Editing a nanobody against a Coraliomargarita sinensis protein

The surface covered by this nanobody consisted of several beta strands and their neighboring loops, with hydrophobic side chains lying among polar and charged ones. It belonged to the soluble ligand binding domain-containing protein of Coraliomargarita sinensis. Structures and outcomes alike were computed rather than measured, with each edit's effect inferred from a predicted interface.

Target sequence: MVTVLGHGVVEGKEGHYYFKTGYTLRQLLTDGTVELIKYPARVIRIQRESDKKKIISVDRKKLIEDPNIDGFTLKEGDIIYITEPFL

Starting nanobody: QVQLQESGGGLVQPGGSLRLSCAASGLTISGNLVSWYRQAPGKERELVATTFERLGVIQYADSVKGRFTISRDNAKNTVSLQMNSLKPEDTAVYYCNLKDISRRGVESYWGQGTQVTVSS

This is the structural model for those sequences.
Amino acid sequence: MVTVLGHGVVEGKEGHYYFKTGYTLRQLLTDGTVELIKYPARVIRIQRESDKKKIISVDRKKLIEDPNIDGFTLKEGDIIYITEPFL
Amino acid sequence: QVQLQESGGGLVQPGGSLRLSCAASGLTISGNLVSWYRQAPGKERELVATTFERLGVIQYADSVKGRFTISRDNAKNTVSLQMNSLKPEDTAVYYCNLKDISRRGVESYWGQGTQVTVSS
Repeated sequence: MVTVLGHGVVEGKEGHYYFKTGYTLRQLLTDGTVELIKYPARVIRIQRESDKKKIISVDRKKLIEDPNIDGFTLKEGDIIYITEPFL
Repeated sequence: QVQLQESGGGLVQPGGSLRLSCAASGLTISGNLVSWYRQAPGKERELVATTFERLGVIQYADSVKGRFTISRDNAKNTVSLQMNSLKPEDTAVYYCNLKDISRRGVESYWGQGTQVTVSS
């Protein structure tokens, strides 16, 4: 289970998401599981349960567009923050 | 029950300052995403400032950068918005939004709003 929130997520679609082992952030963002606004922010921030003090940043555009970049395997308890760009 | 109470709005001249406060009860701010929004008459509600300490997030709309400062007081369970160098275009109702992460999901809570009016 991971938690997805922020203003880059369509209202009412923030929440807990359940997945099988090996599921990636790339899959989460591209397979229709999470509904995002048209232009979410480029940087996604993730807190991982195993090291809550280390903030993980992922470039959303590179993650989706470059198949050679690691898909970022999700882990139990990840908090995934996706926001809109501030104008 | 979760309640958010905004305060600190009012009438101020251009160039003036106001400090808005959002007091939360029934939930803690420190574990949750807190944002200030504003809505001017005839306009859509817009995101002004966001704090999410868990992820090191402090962000502002470009229109308010350098003039507004969001801050937290975990002991008082409040979030504040210091607004300096106010302009007529900052006139709006300002809302506090809290997104609470629980076992059930993500719940979004809104305050009642506080009016900020900037006019000469």

Residues were numbered sequentially along each chain, not by an antibody scheme. At the start, binder residues L33 in CDR1, F52 and L55 in CDR2, and I101 in CDR3 together covered target T3, L5, I79 and Y81. Binder K99 formed a salt bridge with target E14, while the framework reached target H7, E84 and F86. Each trial edited the best sequence so far, called the working design, and was compared with it.

In trial 1, the binder underwent G56R, V57A and R104V, and its complex with the target was predicted to form less readily. In CDR2, the new arginine hydrogen-bonded to the backbone of target K53, while the alanine kept target Y81 but lost R45. Binder V104 gained a backbone hydrogen bond with target H16. The new bonds may not have repaid the lost packing, which extended to target L5 and F86.

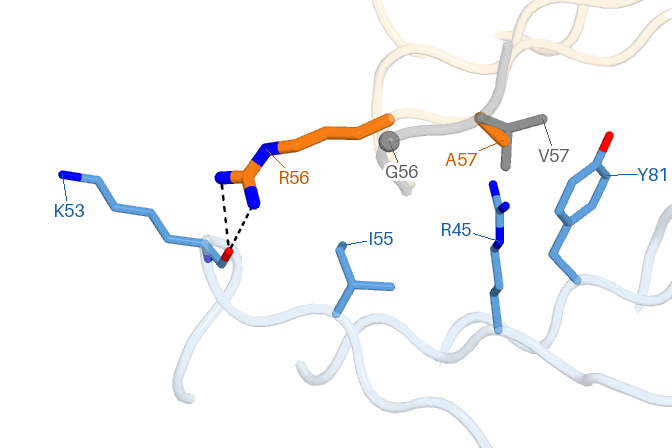
G56R and V57A near target R45, K53, I55 and Y81, with old side chains in gray, new ones in orange and target residues in blue. Throughout, dashed lines are the polar contacts of just the one model drawn; only those that persist from model to model count as bonds in the text.

Trial 2 combined K99I and R104W: a far worse binder, by prediction. The variant could not be placed on the target reliably. Isoleucine could not reproduce the lysine's salt bridge with target E14, a plausible cause, although the bulky tryptophan in the same CDR3 loop may also have mattered.

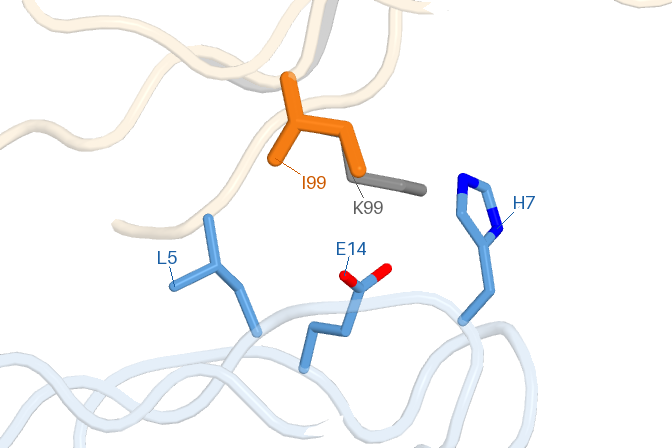
K99I, laid onto the earlier design's pose, with target L5, H7 and E14.

In trial 3, predicted binding strength for the Q59N and R104K variant seemed about level with the working design. The shorter amide still rested against target F86, and lysine grazed target H16 as arginine had. Both edits preserved the local chemistry, and neither was kept.

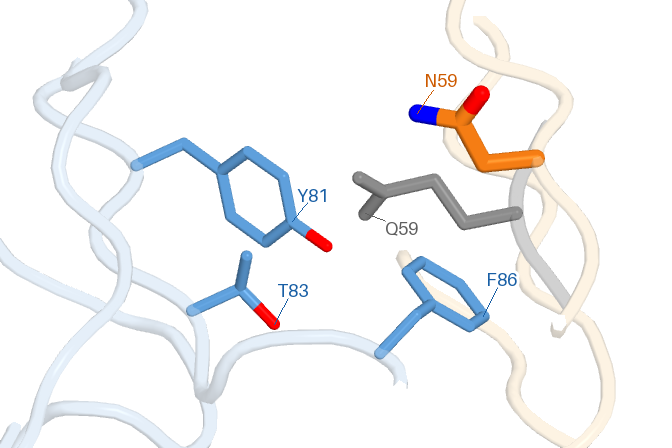
Q59N with target Y81, T83 and F86.

For R54Y, I101V and G105Q in trial 4, predicted affinity was compromised. Tyrosine stayed against target I79 but gave up the backbone hydrogen bond to target Q47. Valine, one carbon smaller than isoleucine, lost the packing against target T3, L5 and I79. CDR3 made new hydrogen bonds, including one from the glutamine to the backbone of target G12, but these apparently did not compensate.

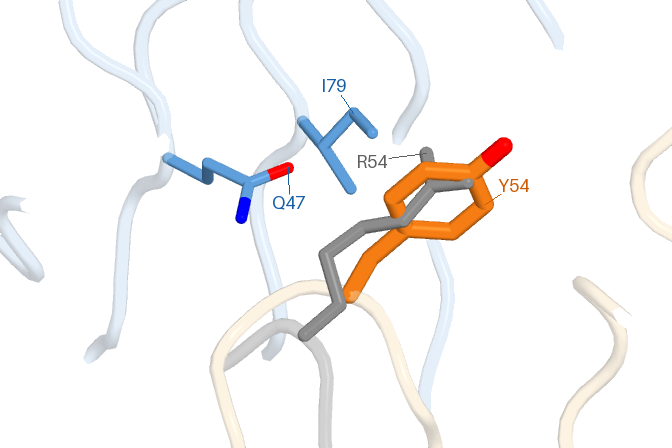
R54Y with target Q47 and I79.

With V57E in place in trial 5, the target was predicted to be engaged better than by the working design. Valine had lain against target R45 and Y81, whereas glutamate formed a salt bridge with R45. Pairing that positive charge probably outweighed the hydrophobic contact surrendered. V57E entered the working design.

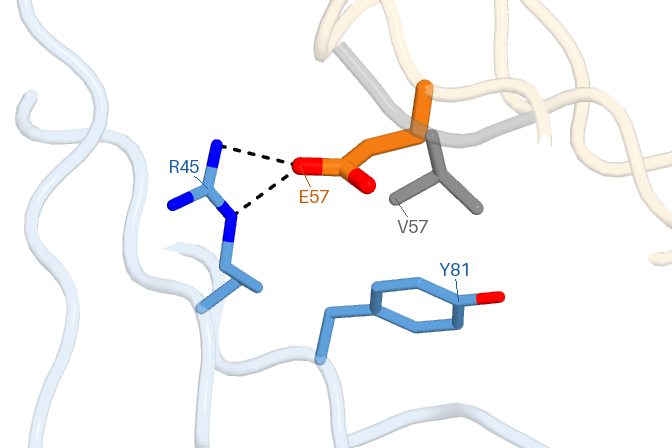
V57E with target R45 and Y81.

When the binder underwent R54L and G56D in trial 6, the complex was expected to form about as readily as before. Leucine retained the backbone hydrogen bond to target Q47 and the contact with I79, and added packing against Q47. The aspartate, like the glycine before it, found no steady partner. The pair was set aside.

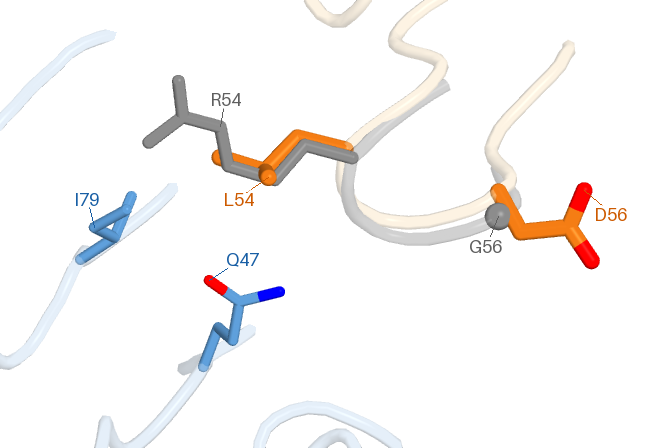
R54L and G56D with target Q47 and I79.

Trial 7 brought together R54L, D100A and R104S: a better predicted binder. Leucine again added packing against target Q47. In CDR3, position 100 had no steady target contact before or after, and position 104 still only brushed target H16. Since R54L had also appeared in a level result, the contacts did not explain the gain, and no single edit could take the credit. All three were carried forward.

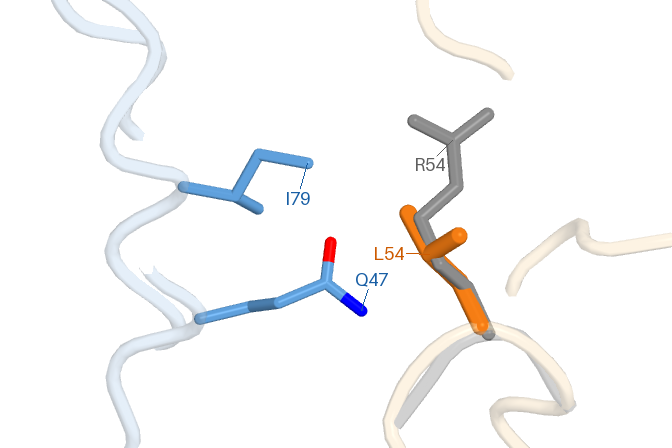
R54L with target Q47 and I79.

In trial 8, modelled binding strength for the L33T, L55I and I101L variant seemed far lower than for the working design. No dependable arrangement of the complex emerged. The replaced residues had covered much of the target's strand surface, including L5, I79 and Y81, so their shapes may have mattered, but their effects could not be separated here.

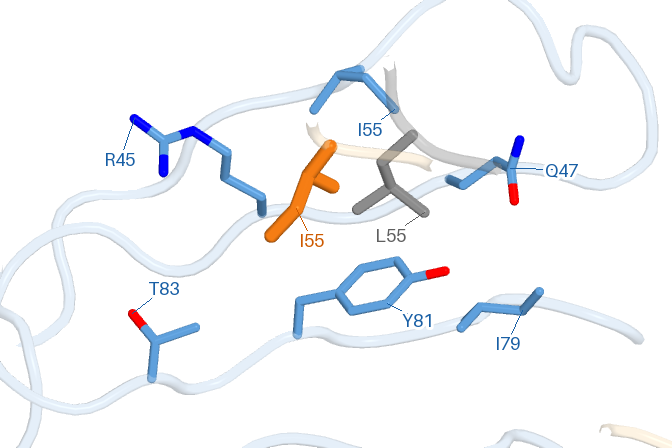
Binder edit L55I with target R45, Q47, I55, I79 and Y81.

For I101L alone, in trial 9, computed affinity was severely compromised. Isoleucine had spanned target T3, L5 and I79, while leucine reached only L5. The two side chains are isomers of similar hydrophobicity, which suggested that this site depended on shape, with isoleucine's branch near the backbone fitting the strands more closely.

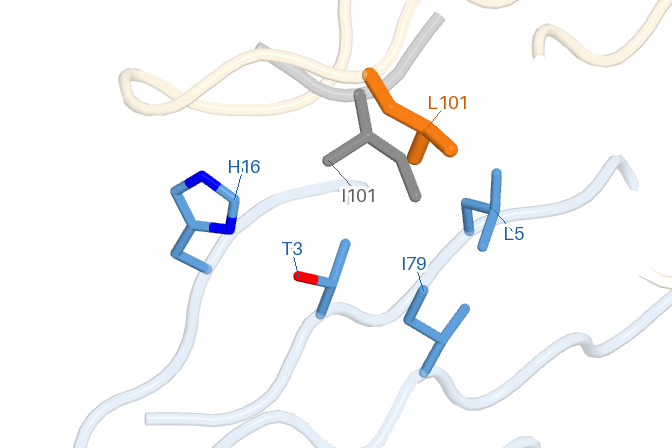
I101L with target T3, L5, H16 and I79.

With L55P, Q59G and N97V in trial 10, predicted engagement of the target was far worse than by the working design. Proline kept contact with target I55 but lost R45, Q47 and Y81, and neighboring binder L54 lost its backbone hydrogen bond, perhaps because proline distorted CDR2. Glycine scarcely reached target F86, and valine could not replace the asparagine's hydrogen bond to target H7. Any of these losses could have contributed.

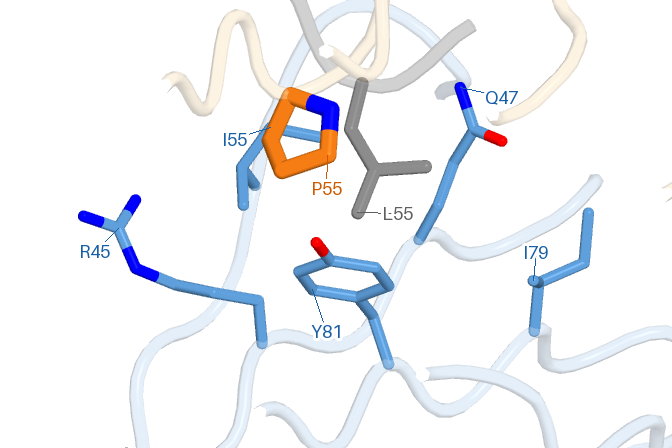
Binder edit L55P with target R45, Q47, I55, I79 and Y81.

After L33P, G105S and S108I in trial 11, the complex was predicted to form far less readily. Its geometry was too uncertain to show new contacts. Binder L33 had rested on target Y81, G105 had made a backbone hydrogen bond to target H16, and S108 had grazed target E14. Adding proline and removing glycine both restrict a backbone, which may have disturbed the loops.

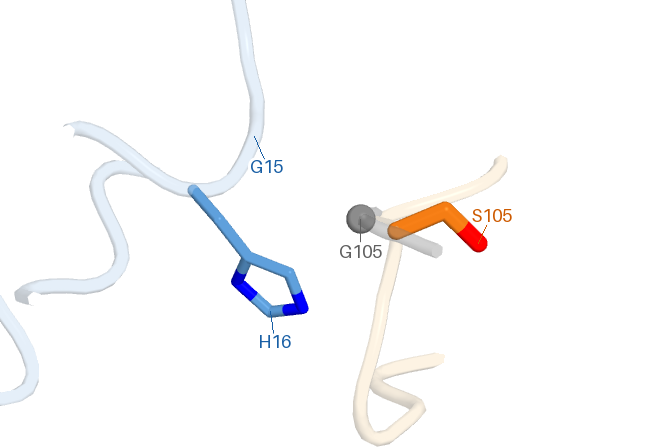
G105S, laid onto the earlier design's pose, with target G15 and H16.

Trial 12 introduced L33I, L55S and I101L: a far worse binder in the prediction. Again there was no trustworthy placement. I101L had been very costly alone and might have sufficed, while a small polar serine was unlikely to replace the broad contact of binder L55 with target R45, Q47, I55 and Y81.

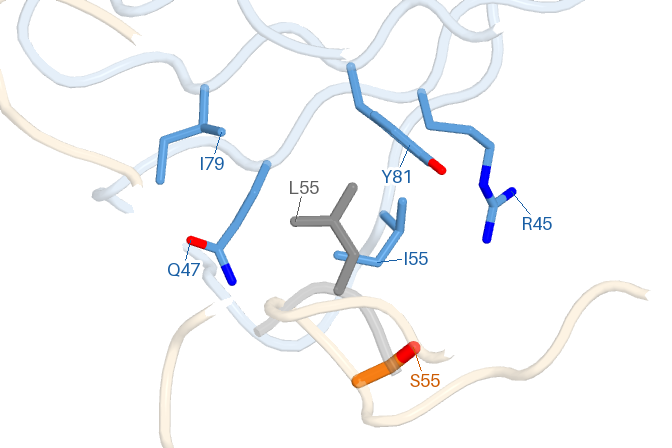
Binder edit L55S, laid onto the earlier design's pose, with target R45, Q47, I55, I79 and Y81.

In trial 13, predicted binding strength for the N32Q and S102I variant seemed higher than for the working design. Binder position 32 made no steady target contact in either form, and position 102 kept its backbone hydrogen bond to target H16. Elsewhere, binder L55 gained target I79, while binder L54 lost its packing against target Q47. An indirect adjustment of the loops was possible, but the edited residues' contacts offered no explanation. Both edits were kept.

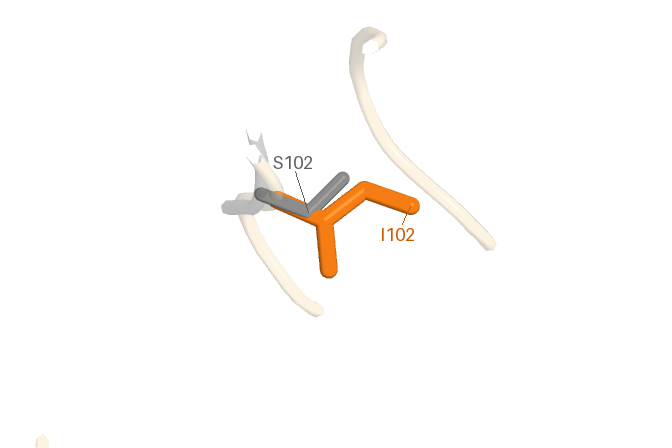
S102I, with no target residue close enough to be drawn.

For F52Y in trial 14, expected affinity was severely compromised. Phenylalanine had lain across target L5, I79 and Y81. Tyrosine lost I79, as did binder L55, and binder T50 lost target F86. The only chemical difference was a hydroxyl group, which was probably difficult to accommodate against this largely hydrophobic patch.

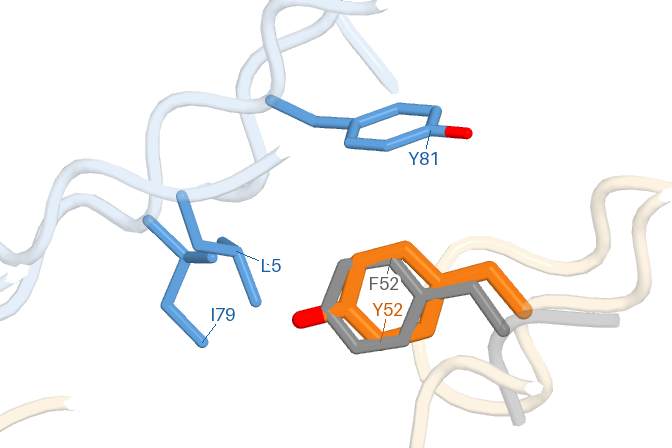
F52Y with target L5, I79 and Y81.

With F52Y and I102V in trial 15, the target was modelled as engaged far less well than by the working design. This time the tyrosine hydrogen-bonded to the backbone of target H7 and lay against Y81 and T83, leaving both L5 and I79. Valine preserved the backbone bond to target H16. Finding the hydroxyl a partner apparently did not make up for the ring's lost packing.

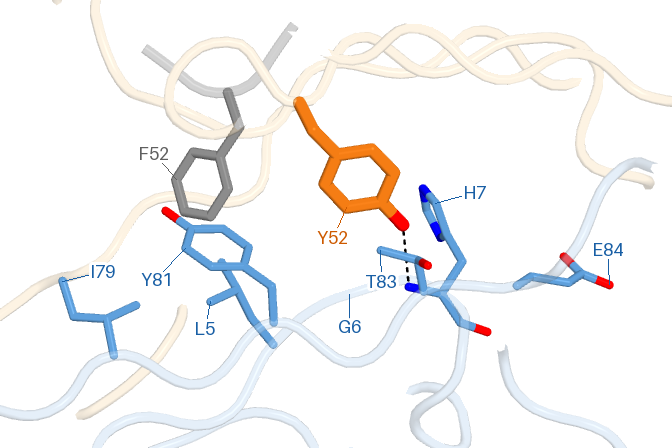
F52Y with target L5, H7, I79, Y81 and T83.

When the binder underwent Q59E and S104T in trial 16, the complex was predicted to form about as readily. Glutamate lay against target F86 as glutamine had, and threonine remained at the margin of target H16. As in trial 3, these positions seemed to tolerate side chains of similar shape. The working design stayed unchanged.

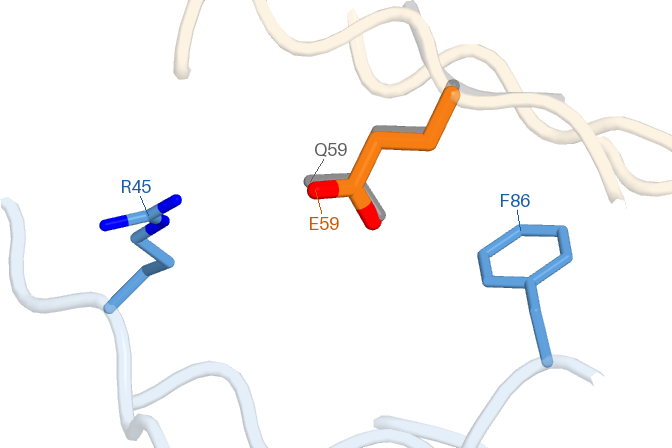
Q59E with target R45 and F86.

Trial 17 paired I101T with S108T: a worse predicted binder. Binder T108 gained packing against target E11 and a hydrogen bond to E14, but T101 only skimmed target T3, L5 and H16. Threonine branches like isoleucine yet is smaller and polar, so branching alone seemed insufficient at position 101.

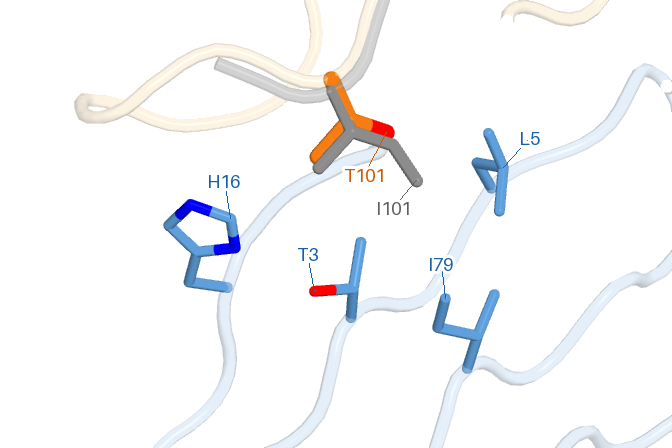
I101T with target T3, L5, H16 and I79.

In trial 18, computed binding strength for the S35E, L55R and E57W variant seemed far lower than for the working design. The binder could not be positioned with confidence. Tryptophan removed the charge that had paired with target R45, and arginine put a like charge where leucine had touched that residue. Glutamate also added bulk and charge near target H7. Each was a plausible liability.

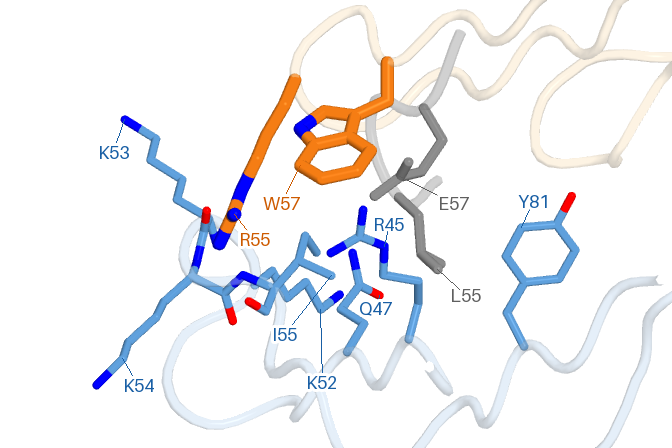
Binder edits L55R and E57W, laid onto the earlier design's pose, with target residues including R45, Q47, I55 and Y81.

For S35D and R103Y in trial 19, predicted affinity was greatly compromised. Aspartate hydrogen-bonded to target H7, which serine had hardly reached, and tyrosine kept the backbone bond to target H16. However, binder Y37, T50 and L55 lost packing against target E84, F86 and I79, respectively. Burying an acid may have been costly, although an effect of replacing the arginine could not be excluded.

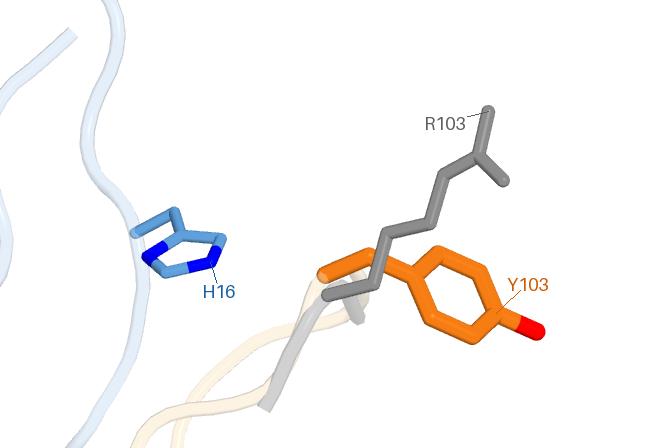
R103Y with target H16.

The best design overall was the one from trial 13, carrying N32Q, R54L, V57E, D100A, S102I and R104S. It was predicted to bind far better than the starting nanobody, and its interface was modelled with confidence.

Final nanobody: QVQLQESGGGLVQPGGSLRLSCAASGLTISGQLVSWYRQAPGKERELVATTFELLGEIQYADSVKGRFTISRDNAKNTVSLQMNSLKPEDTAVYYCNLKAIIRSGVESYWGQGTQVTVSS

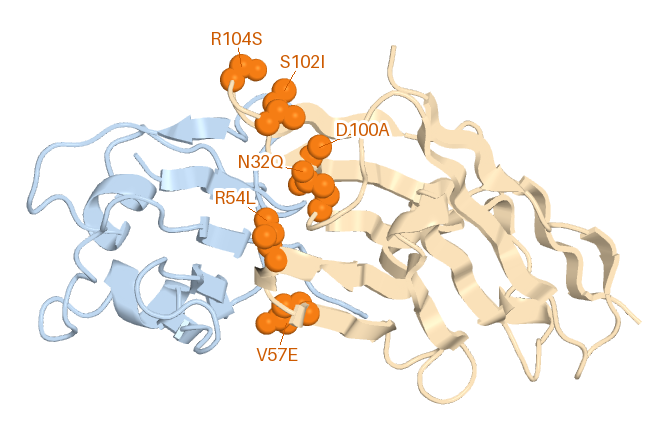
The whole final complex, with the target in pale blue, the binder in pale orange and side chains that differ from the start as orange spheres.

Taken together, the predictions favored closely fitted hydrophobic side chains over target L5, I79 and Y81, supplied by binder L33, F52, L55 and I101. Single edits supported phenylalanine at 52 and isoleucine at 101, whereas the case for the leucines rested on combined edits. Beside this patch, they favored glutamate at binder position 57, opposite target R45. The best design also retained binder K99 against target E14, hydrogen bonds from binder Y37 and N97 to target H7, CDR3 backbone bonds to target H16, and binder L47, T50 and Q59 against target F86.

Binder positions 59 and 104 accepted modest polar substitutions. The predictions argued against a hydroxyl on the ring at 52 and against reshaping the side chain at 101. Less directly, they disfavored shrinking 101, replacing K99, putting proline at 33 or 55, and placing an acid at 35. New hydrogen bonds gained at the expense of the central hydrophobic packing were repeatedly predicted to be a poor trade.